Side-chain recognition between a nanobody and a nitrite reductase

The starting design is a nanobody of 114 residues that sits against a nitrite reductase from Bdellovibrionales, or possibly one domain of that enzyme. All structures and binding changes described here come from computer prediction, not from laboratory measurement.

Target sequence: MSMIFEAQIAGRDEIRLEKDADGQFHLSGVGGPDLLQHLKSLREQLGQPIEQWTVPEGAGLADMLVREVILKAQGKWAFPFCESELCHCRGIPTAVVDSAVLTGAHDPRIVSEQTSASTACGTCRPDVEAIIKYRKGE

Starting nanobody: QVQLVESGGGLVQAGGSLRLSCAASGSISGALFMGWYRQAPGKQRELVAAIINGVETHYADSVKGRFTLSRDNAKNTVYLQMNSLKPEDTAVYYCNVILDGGYWGQGTQVTVSS

Folding the sequences together gives this model.
């Protein structure tokens, strides 16, 4: 039985990691130079136990996507907010906040400027901060 | 640096239609977010419609079935087709794109008279 792990920005950076029925991993993806370099590095590690794979520590888009797919494959992906709507006061979906963080909004104020999240009551500010911290690998 | 310019706003009677355009100064094909917000007088800005992560389309409940978001990547333009307009749709409409940072347009006024 095969398992599929994905992280992607559609039409931009896409990573797919498939574990086949024999337990072997197959890596595919498309994207910019930073992502392709990460895929080359990960492809060299597929023969090692998954616990030994290098998880990227950087805060760039490619780092975050590769980290996501590896953590999913390790069973360690635990995104810090599970509801579809993060900011109820402004009706801002969680995915919109995550999009800002993926493009470098690593300060809650910048997230608010880009998305309008947490600009009313401020009750979702800790959740925005948790998403930033998690995406940065902290 | 990307600049966004909205157009297509105006005065229209209830039940009418308008099509808003948001022209970008550069490619937006890889944007993680492309969408429209609106802000009515005395109210807070709210999300109206968006394409999220290039594939997921989101609409506010108040506009579902009446508004349609689309894009033309060759023209670097995002469109909002607004049908069956109501007076409560009166607002300044803002284009927003998240690409390599967040970008906002200057806004275009939509006024729906009864």
């Amino acid at each position: 039985m095969s398992m599929i792990f994905e992280a992607q920005i559609a039409g931009r950076d896409e990573i797919r990691l498939e574990k086949d029925a024999d337990g072997q991993f197959h890596l595919s993806g498309v994207g910019g130079p930073d992502l392709l370099q990460h895929l080359k590095s990960l492809r060299e590690q597929l023969g090692q136990p998954i616990e030994q794979w290098t998880v990227p520590e950087g805060a760039g888009l490619a780092d975050m996507l590769v980290r996501e797919v590896i953590l999913k494959a390790q069973g360690k992906w635990a995104f810090p907010f599970c509801e579809s709507e993060l900011c109820h006061c402004r009706g801002i979906p969680t995915a919109v906040v995550d999009s800002a963080v993926l493009t470098g909004a690593h300060d809650p104020r910048i997230v608010s400027e880009q998305t309008s999240a947490s600009t009313a009551c401020g009750t979702c500010r800790p959740d925005v901060e948790a998403i930033i911290k998690y995406r940065k690998g902290e | 640096q990307v600049q966004l310019v909205e157009s297509g706003g105006g005065l229209v009677q209830a039940g009418g239609s308008l099509r808003l355009s948001c022209a970008a100064s550069g490619s937006i094909s890889g944007a993680l977010f492309m969408g429209w917000y609106r802000q009515a007088p005395g109210k807070q800005r709210e999300l109206v419609a968006a394409i999220i992560n290039g594939v997921e389309t989101h609409y506010a409940d108040s506009v579902k079935g009446r508004f349609t978001l689309s894009r033309d990547n060759a023209k670097n333009t995002v469109y909002l087709q607004m049908n069956s307009l109501k007076p409560e749709d009166t607002a300044v409409y803002y284009c927003n794109v998240i690409l390599d940072g967040g970008y906002w347009g200057q806004g275009t006024q939509v006024t729906v008279s009864s």

Residues are numbered sequentially along each chain, not by an antibody scheme. The nanobody's three binding loops, CDR1 to CDR3, meet a target strand and a helical surface. Its Leu32 lies among the target's Ile9, Ser99, Leu102 and Thr103, while the backbones of its Gly30 and Leu99 hydrogen-bond to the target's Arg12. The framework also takes part, with Tyr37, Gln44 and Trp104 bonding to the target's Thr115, Arg90 and Glu113, respectively. Each trial mutates the nanobody and is compared with the baseline, the best design so far.

Trial 1 combines Leu32→Met in CDR1 with Gly102→Lys in CDR3. The leucine packs into its site and hydrogen-bonds through its backbone to the target's Ser99, while the glycine only grazes the target's Gln114. Predicted target engagement is greatly reduced. No reliable pose emerges, and the two mutations cannot be judged separately.

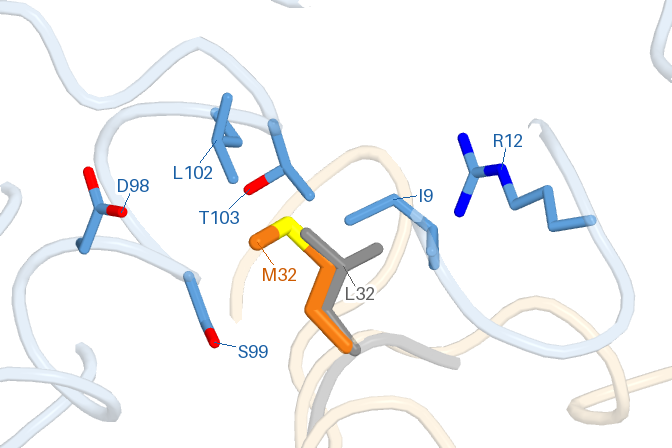
Leu32→Met laid onto the baseline pose near the target's Ile9, Ser99, Leu102 and Thr103, with the old side chain gray, the new one orange and target residues blue. Throughout, dashed lines are the polar contacts of just the one model drawn; the text counts only contacts that most of the models share.

Trial 2 pairs Leu32→Ile with Asn53→Gly. Beside the leucine's site, this CDR2 asparagine touches the target's Ile9 and hydrogen-bonds to the backbone of Gln8 and Ala10. The pair is predicted to be strongly affinity-reducing. The pose is uncertain, although glycine necessarily gives up the side-chain bonds, and isoleucine's earlier branching may also fit poorly.

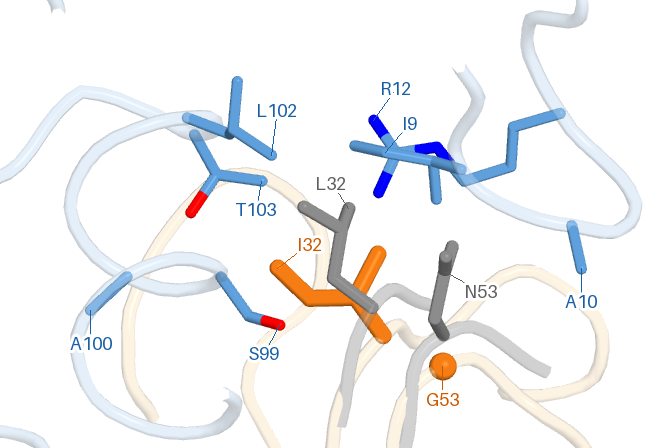
Leu32→Ile and Asn53→Gly with the target's Ile9, Ala10, Ser99 and Leu102.

Trial 3 makes Phe33→Tyr and Asn53→His, changing a CDR1 ring that rests on the target's Val96 and the same strand-binding asparagine. If both are introduced, binding is expected to weaken sharply. The complex cannot be modelled with confidence, and this trial alone does not show which mutation is responsible.

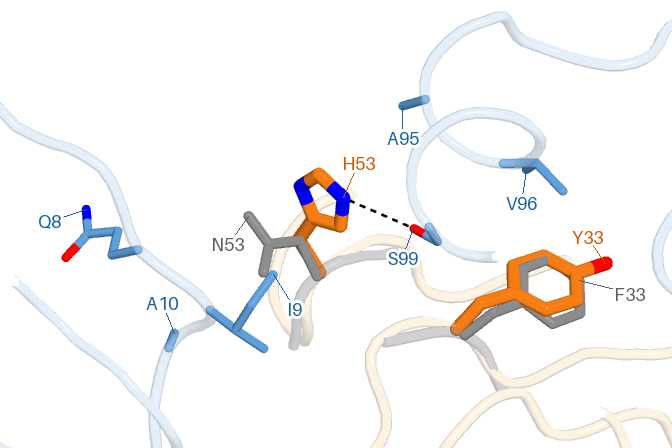
Phe33→Tyr and Asn53→His with the target's Gln8, Ile9, Ala10 and Val96.

Trial 4 tests Leu32→Phe alone, at the site between the target's Ile9 and the helix bearing Ser99. Relative to the baseline, it makes the nanobody a poorer predicted binder. There is no dependable pose to explain this, though a rigid ring may be hard to accommodate among this design's particular side chains.

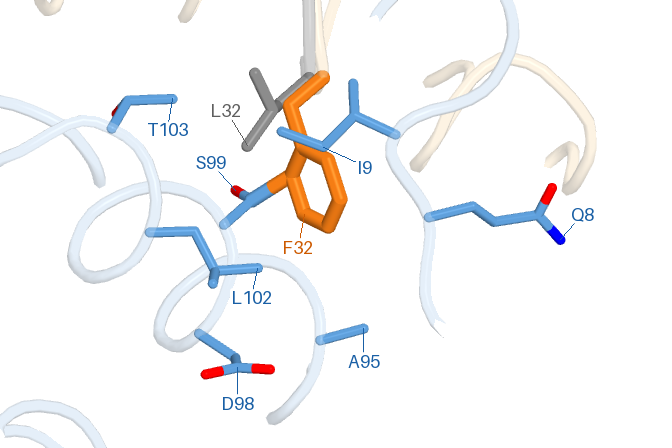
Leu32→Phe with the target's Ile9, Ser99, Leu102 and Thr103.

Trial 5 makes Gly101→Ser in CDR3, where the glycine brushes the target's Thr103 and Gln114. So edited, the nanobody is predicted to bind less strongly. Its placement is unresolved. Glycine can adopt backbone angles that other residues resist, and the loop may depend on that freedom.

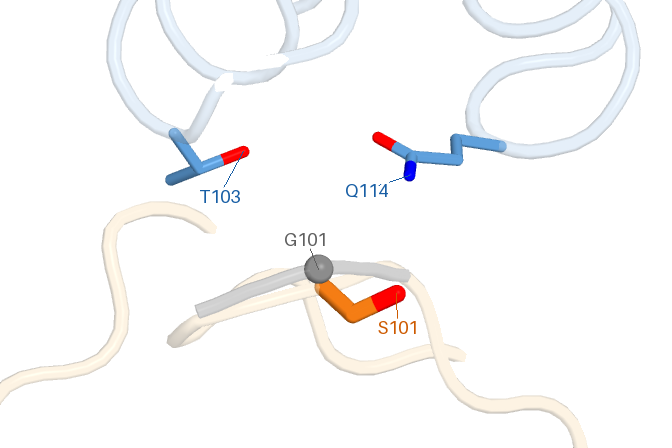
Gly101→Ser with the target's Thr103 and Gln114.

Trial 6 tries Gly101→Phe at the same light contact with the target's Thr103 and Gln114. The modelled effect on target engagement is a large reduction. Again no trustworthy pose appears, but a greater penalty for a ring than for serine suggests that room is limited here.

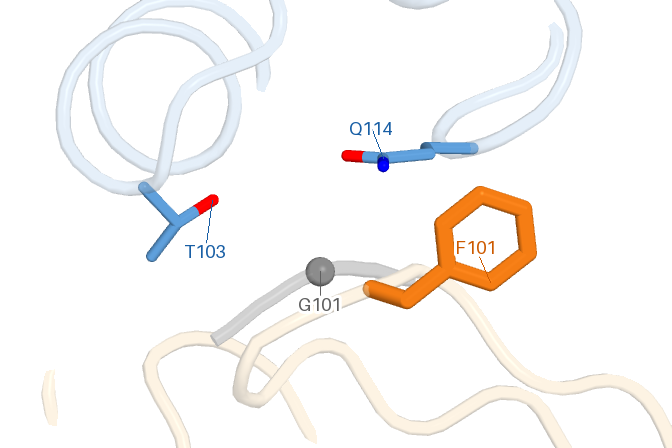
Gly101→Phe with the target's Thr103 and Gln114.

Trial 7 moves to the neighbouring glycine, which skims the target's Gln114, with Gly102→Glu. This is computed to be a severely affinity-reducing change. No contacts can be assigned reliably. The target's nearby Glu113 might repel an acid, but the failure of the lysine-containing pair leaves the loss of glycine itself as a simpler possibility.

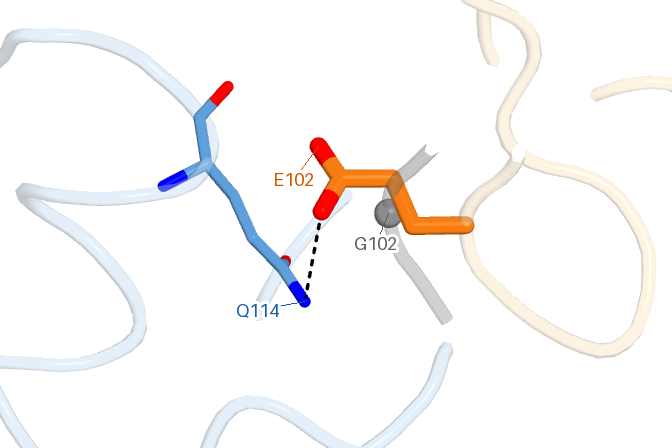
Gly102→Glu with the target's Gln114.

Trial 8 introduces only Asn53→His, replacing the amide that bonds to the backbone of the target's Gln8 and Ala10. With this mutation, binding is expected to improve. Histidine still packs against Ile9, forms a backbone-to-backbone hydrogen bond with Ala10 and adds a hydrogen bond to Ser99. It thus links the target's strand and helix, which probably explains the gain. The result also implicates Tyr33 in the loss in trial 3. His53 enters the baseline.

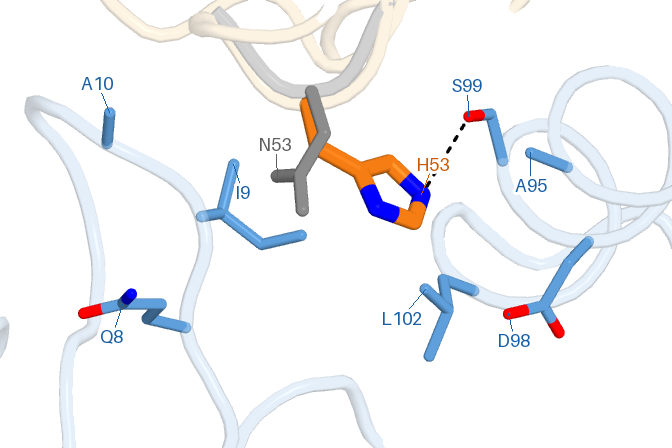
Asn53→His with the target's Gln8, Ile9, Ala10 and Ser99.

Trial 9 makes Gly102→Asp, again at the glancing contact with the target's Gln114. Against the new baseline, the variant is a much poorer predicted binder. It yields no credible pose. Since a shorter acid fails too, the loop may need glycine's flexibility or small size.

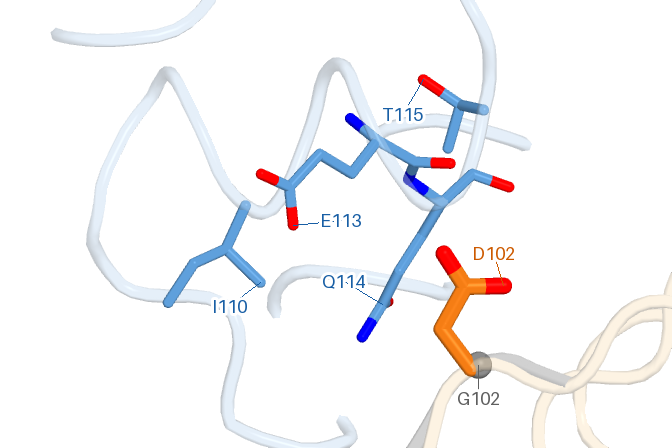
Gly102→Asp laid onto the baseline pose near the target's Glu113, Gln114 and Thr115.

Trial 10 replaces the ring resting on the target's Val96 through Phe33→Leu. The edited nanobody is predicted to bind more strongly. Leucine touches the same valine, so the contacts alone do not explain the gain. Together with the tyrosine result, it suggests that a less bulky side chain seats more easily against this helix. Leu33 is carried forward.

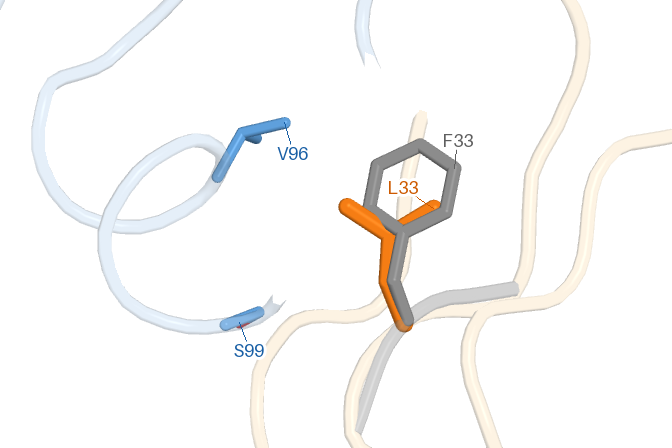
Phe33→Leu with the target's Val96 and Ser99.

Trial 11 combines Leu32→Asn with Gly54→Met. The leucine now reaches the target's Arg12 as well as Ile9, Ser99, Leu102 and Thr103, and the CDR2 glycine just meets Ala10. Predicted engagement falls below the baseline. Asparagine bonds to the Ser99 backbone but misses Arg12 and Leu102. Methionine packs on Ala10, while the nanobody's His53 loses its hold on Ile9 and Ala10. Either mutation could be costly, and a new bond from framework Arg45 to the target's Ser116 does not compensate.

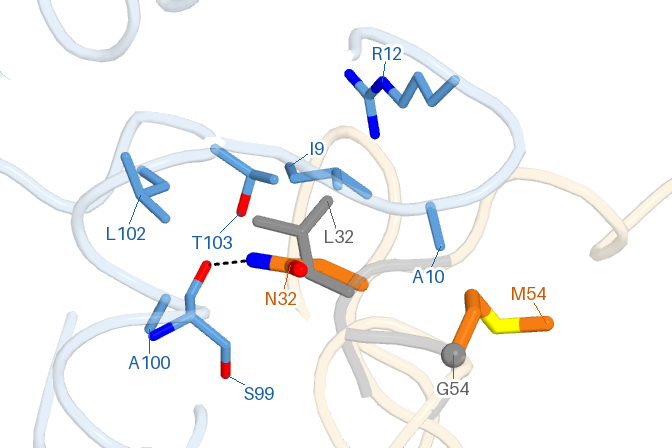
Leu32→Asn and Gly54→Met with the target's Ile9, Ala10, Ser99 and Leu102.

Trial 12 makes Gly30→Asn in CDR1, where the backbone hydrogen-bonds to the target's Arg12. The mutation is predicted to be affinity-reducing. Asparagine keeps that bond and adds packing against the arginine, but the nanobody's Leu32 loses its backbone bond to the target's Ser99. The added side chain may shift the loop unfavourably.

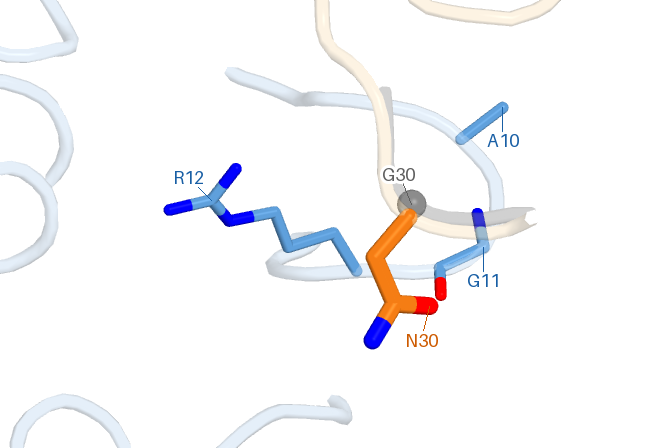
Gly30→Asn with the target's Ala10, Gly11 and Arg12.

Trial 13 puts a charge at the contact with the target's Val96 through Leu33→Glu. Once it is introduced, binding is expected to stay about the same. Glutamate still packs against the valine, presumably through its methylene groups, and the nanobody's Arg45 gains a bond to the target's Ser116. Size seems to matter more than polarity here. The baseline keeps leucine.

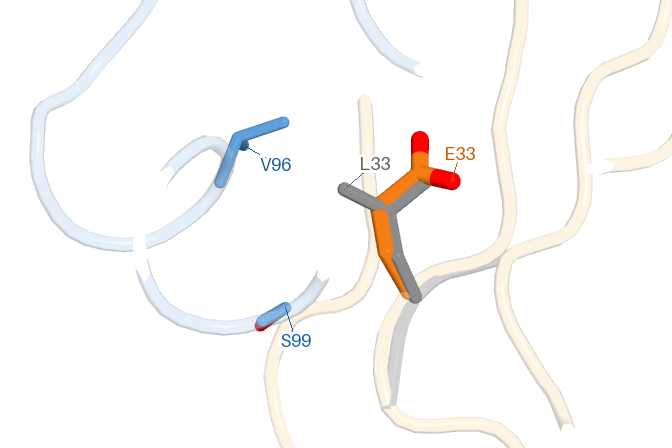
Leu33→Glu with the target's Val96 and Ser99.

Trial 14 tests Gly54→Ile, at the glycine lightly touching the target's Ala10. Compared with the baseline, this gives a poorer predicted binder. Isoleucine packs on Ala10, but the backbone bonds from the nanobody's His53 to Ala10 and from its Leu32 to Ser99 disappear. The His53 bond is also lost in the methionine variant, so bulk here probably pushes CDR2 off the strand.

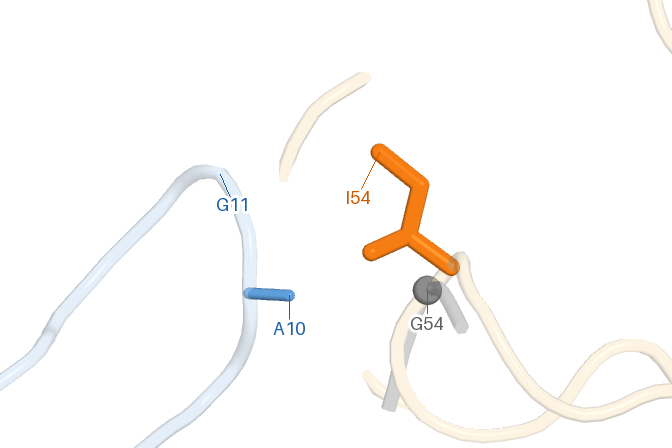
Gly54→Ile with the target's Ala10 and Gly11.

Trial 15 joins Ser29→Thr in CDR1 to Ile98→Leu in CDR3. The serine grazes the target's Ala10 and Gly11, and the isoleucine packs on its Ala100 and Thr103. With both mutations, the nanobody is predicted to bind more strongly. Threonine only brushes Gly11, while leucine keeps Ala100 and trades Thr103 for Ser99 and Gln114. Reaching across two target helices may help, though neither mutation is tested alone. The gain comes despite the loss of Leu32's backbone bond to the target's Ser99. Both join the baseline.

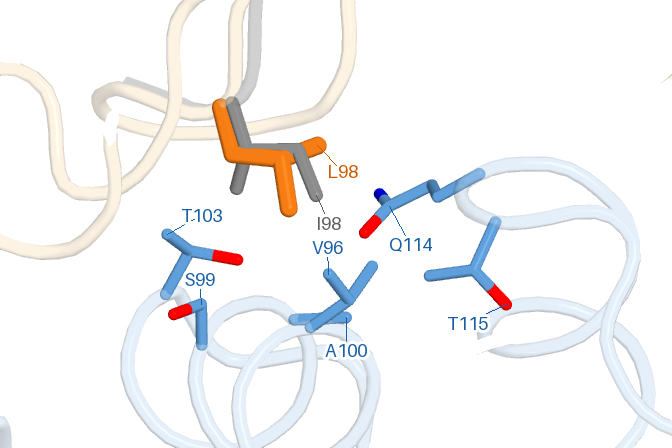
Ile98→Leu with the target's Ser99, Ala100, Thr103 and Gln114.

Trial 16 pairs Leu32→Phe, in the site between strand and helix, with Leu99→Phe in CDR3, where the backbone bonds to the target's Arg12. Modelled engagement is comparable to the baseline. Phe99 preserves that bond, as a main-chain contact allows. Phe32 gives up the target's Ser99 but reaches Leu61, while the nanobody's Leu33 and His53 pick up packing on the helix. The contrast with trial 4 suggests that tolerance of this ring depends on the other mutations present. Neither change is kept.

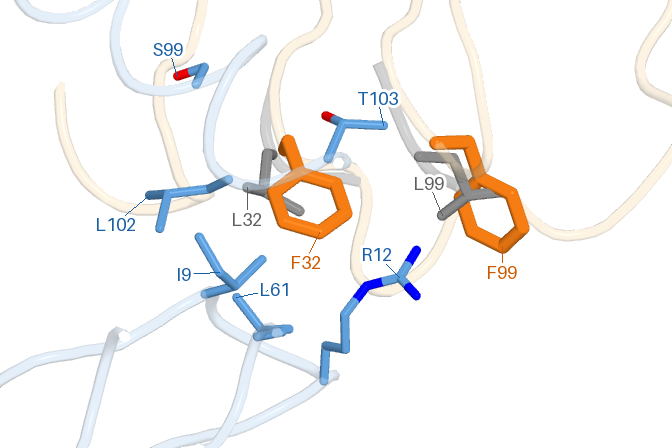
Leu32→Phe and Leu99→Phe with the target's Ile9, Arg12, Leu61 and Leu102.

Trial 17 combines Ile52→Phe with Gly102→Asp. The CDR2 isoleucine lies against the target's Ala95 and Val96, and the glycine is at the fringe of Gln114. The variant is predicted to be heavily affinity-reducing. No convincing pose is found. The aspartate is already damaging alone, so little can be concluded about the phenylalanine.

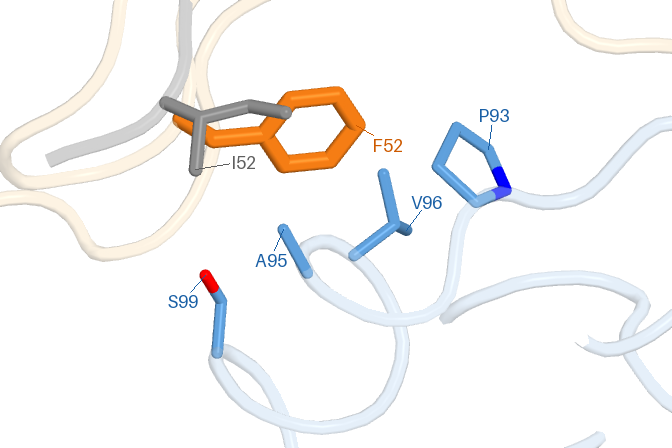
Ile52→Phe laid onto the baseline pose near the target's Pro93, Ala95 and Val96.

Trial 18 makes His53→Asp, replacing the residue that links the target's Ile9 and Ala10 to Ser99. If it is introduced, binding is expected to weaken. Aspartate retains Ile9 and bonds to the Ala10 backbone, but not to Ser99. The nanobody's Leu32 loses the target's Arg12 and its Trp104 loses the bond to Glu113, while its Arg45 and Leu47 gain contacts. Like asparagine, aspartate seems too short to bridge strand and helix.

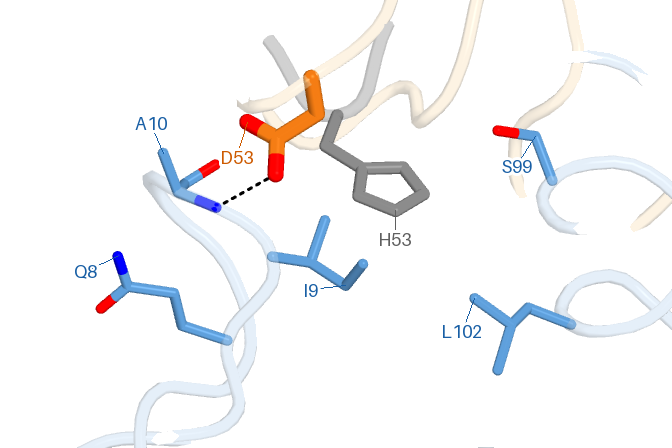
His53→Asp with the target's Ile9, Ala10 and Ser99.

The best design overall comes from trial 15 and carries Ser29→Thr, Phe33→Leu, Asn53→His and Ile98→Leu. Its interface is modelled with confidence, and it is predicted to bind far better than the starting design.

Final nanobody: QVQLVESGGGLVQAGGSLRLSCAASGSITGALLMGWYRQAPGKQRELVAAIIHGVETHYADSVKGRFTLSRDNAKNTVYLQMNSLKPEDTAVYYCNVLLDGGYWGQGTQVTVSS

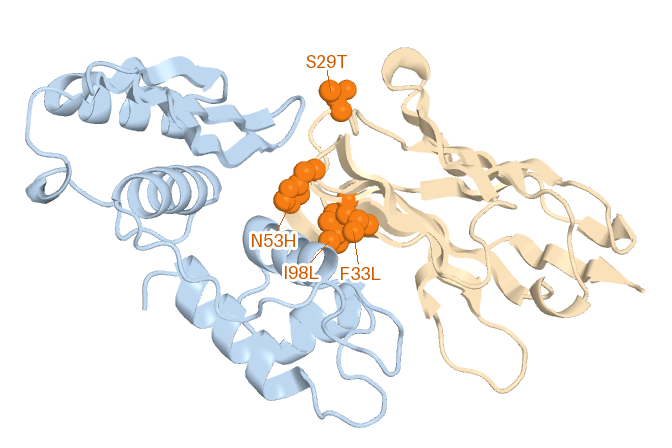
The whole final complex, with the target pale blue, the nanobody pale orange and side chains that differ from the start as orange spheres.

For this target, the predictions favor a binder that holds the strand around Ile9 and the helix around Ser99 together. Histidine at binder position 53 bridges them, and leucine at 32 fills the space between. Moderate-sized side chains suit the helix: leucine or glutamate at 33, isoleucine at 52 and leucine at 98, the last supported only alongside Thr29. The binder's backbone at 30 and 99 holds the target's Arg12, while its Tyr37, Gln44, Leu47, His58 and Trp104 supply further contacts whose importance is untested.

The predictions disfavor aromatic rings at binder position 33, short polar residues at 53 and replacement of the glycines at 30, 54, 101 and 102. Those glycines touch the target only lightly or through the backbone, yet every variant that gives one a side chain is predicted to bind more weakly, even when it adds a contact.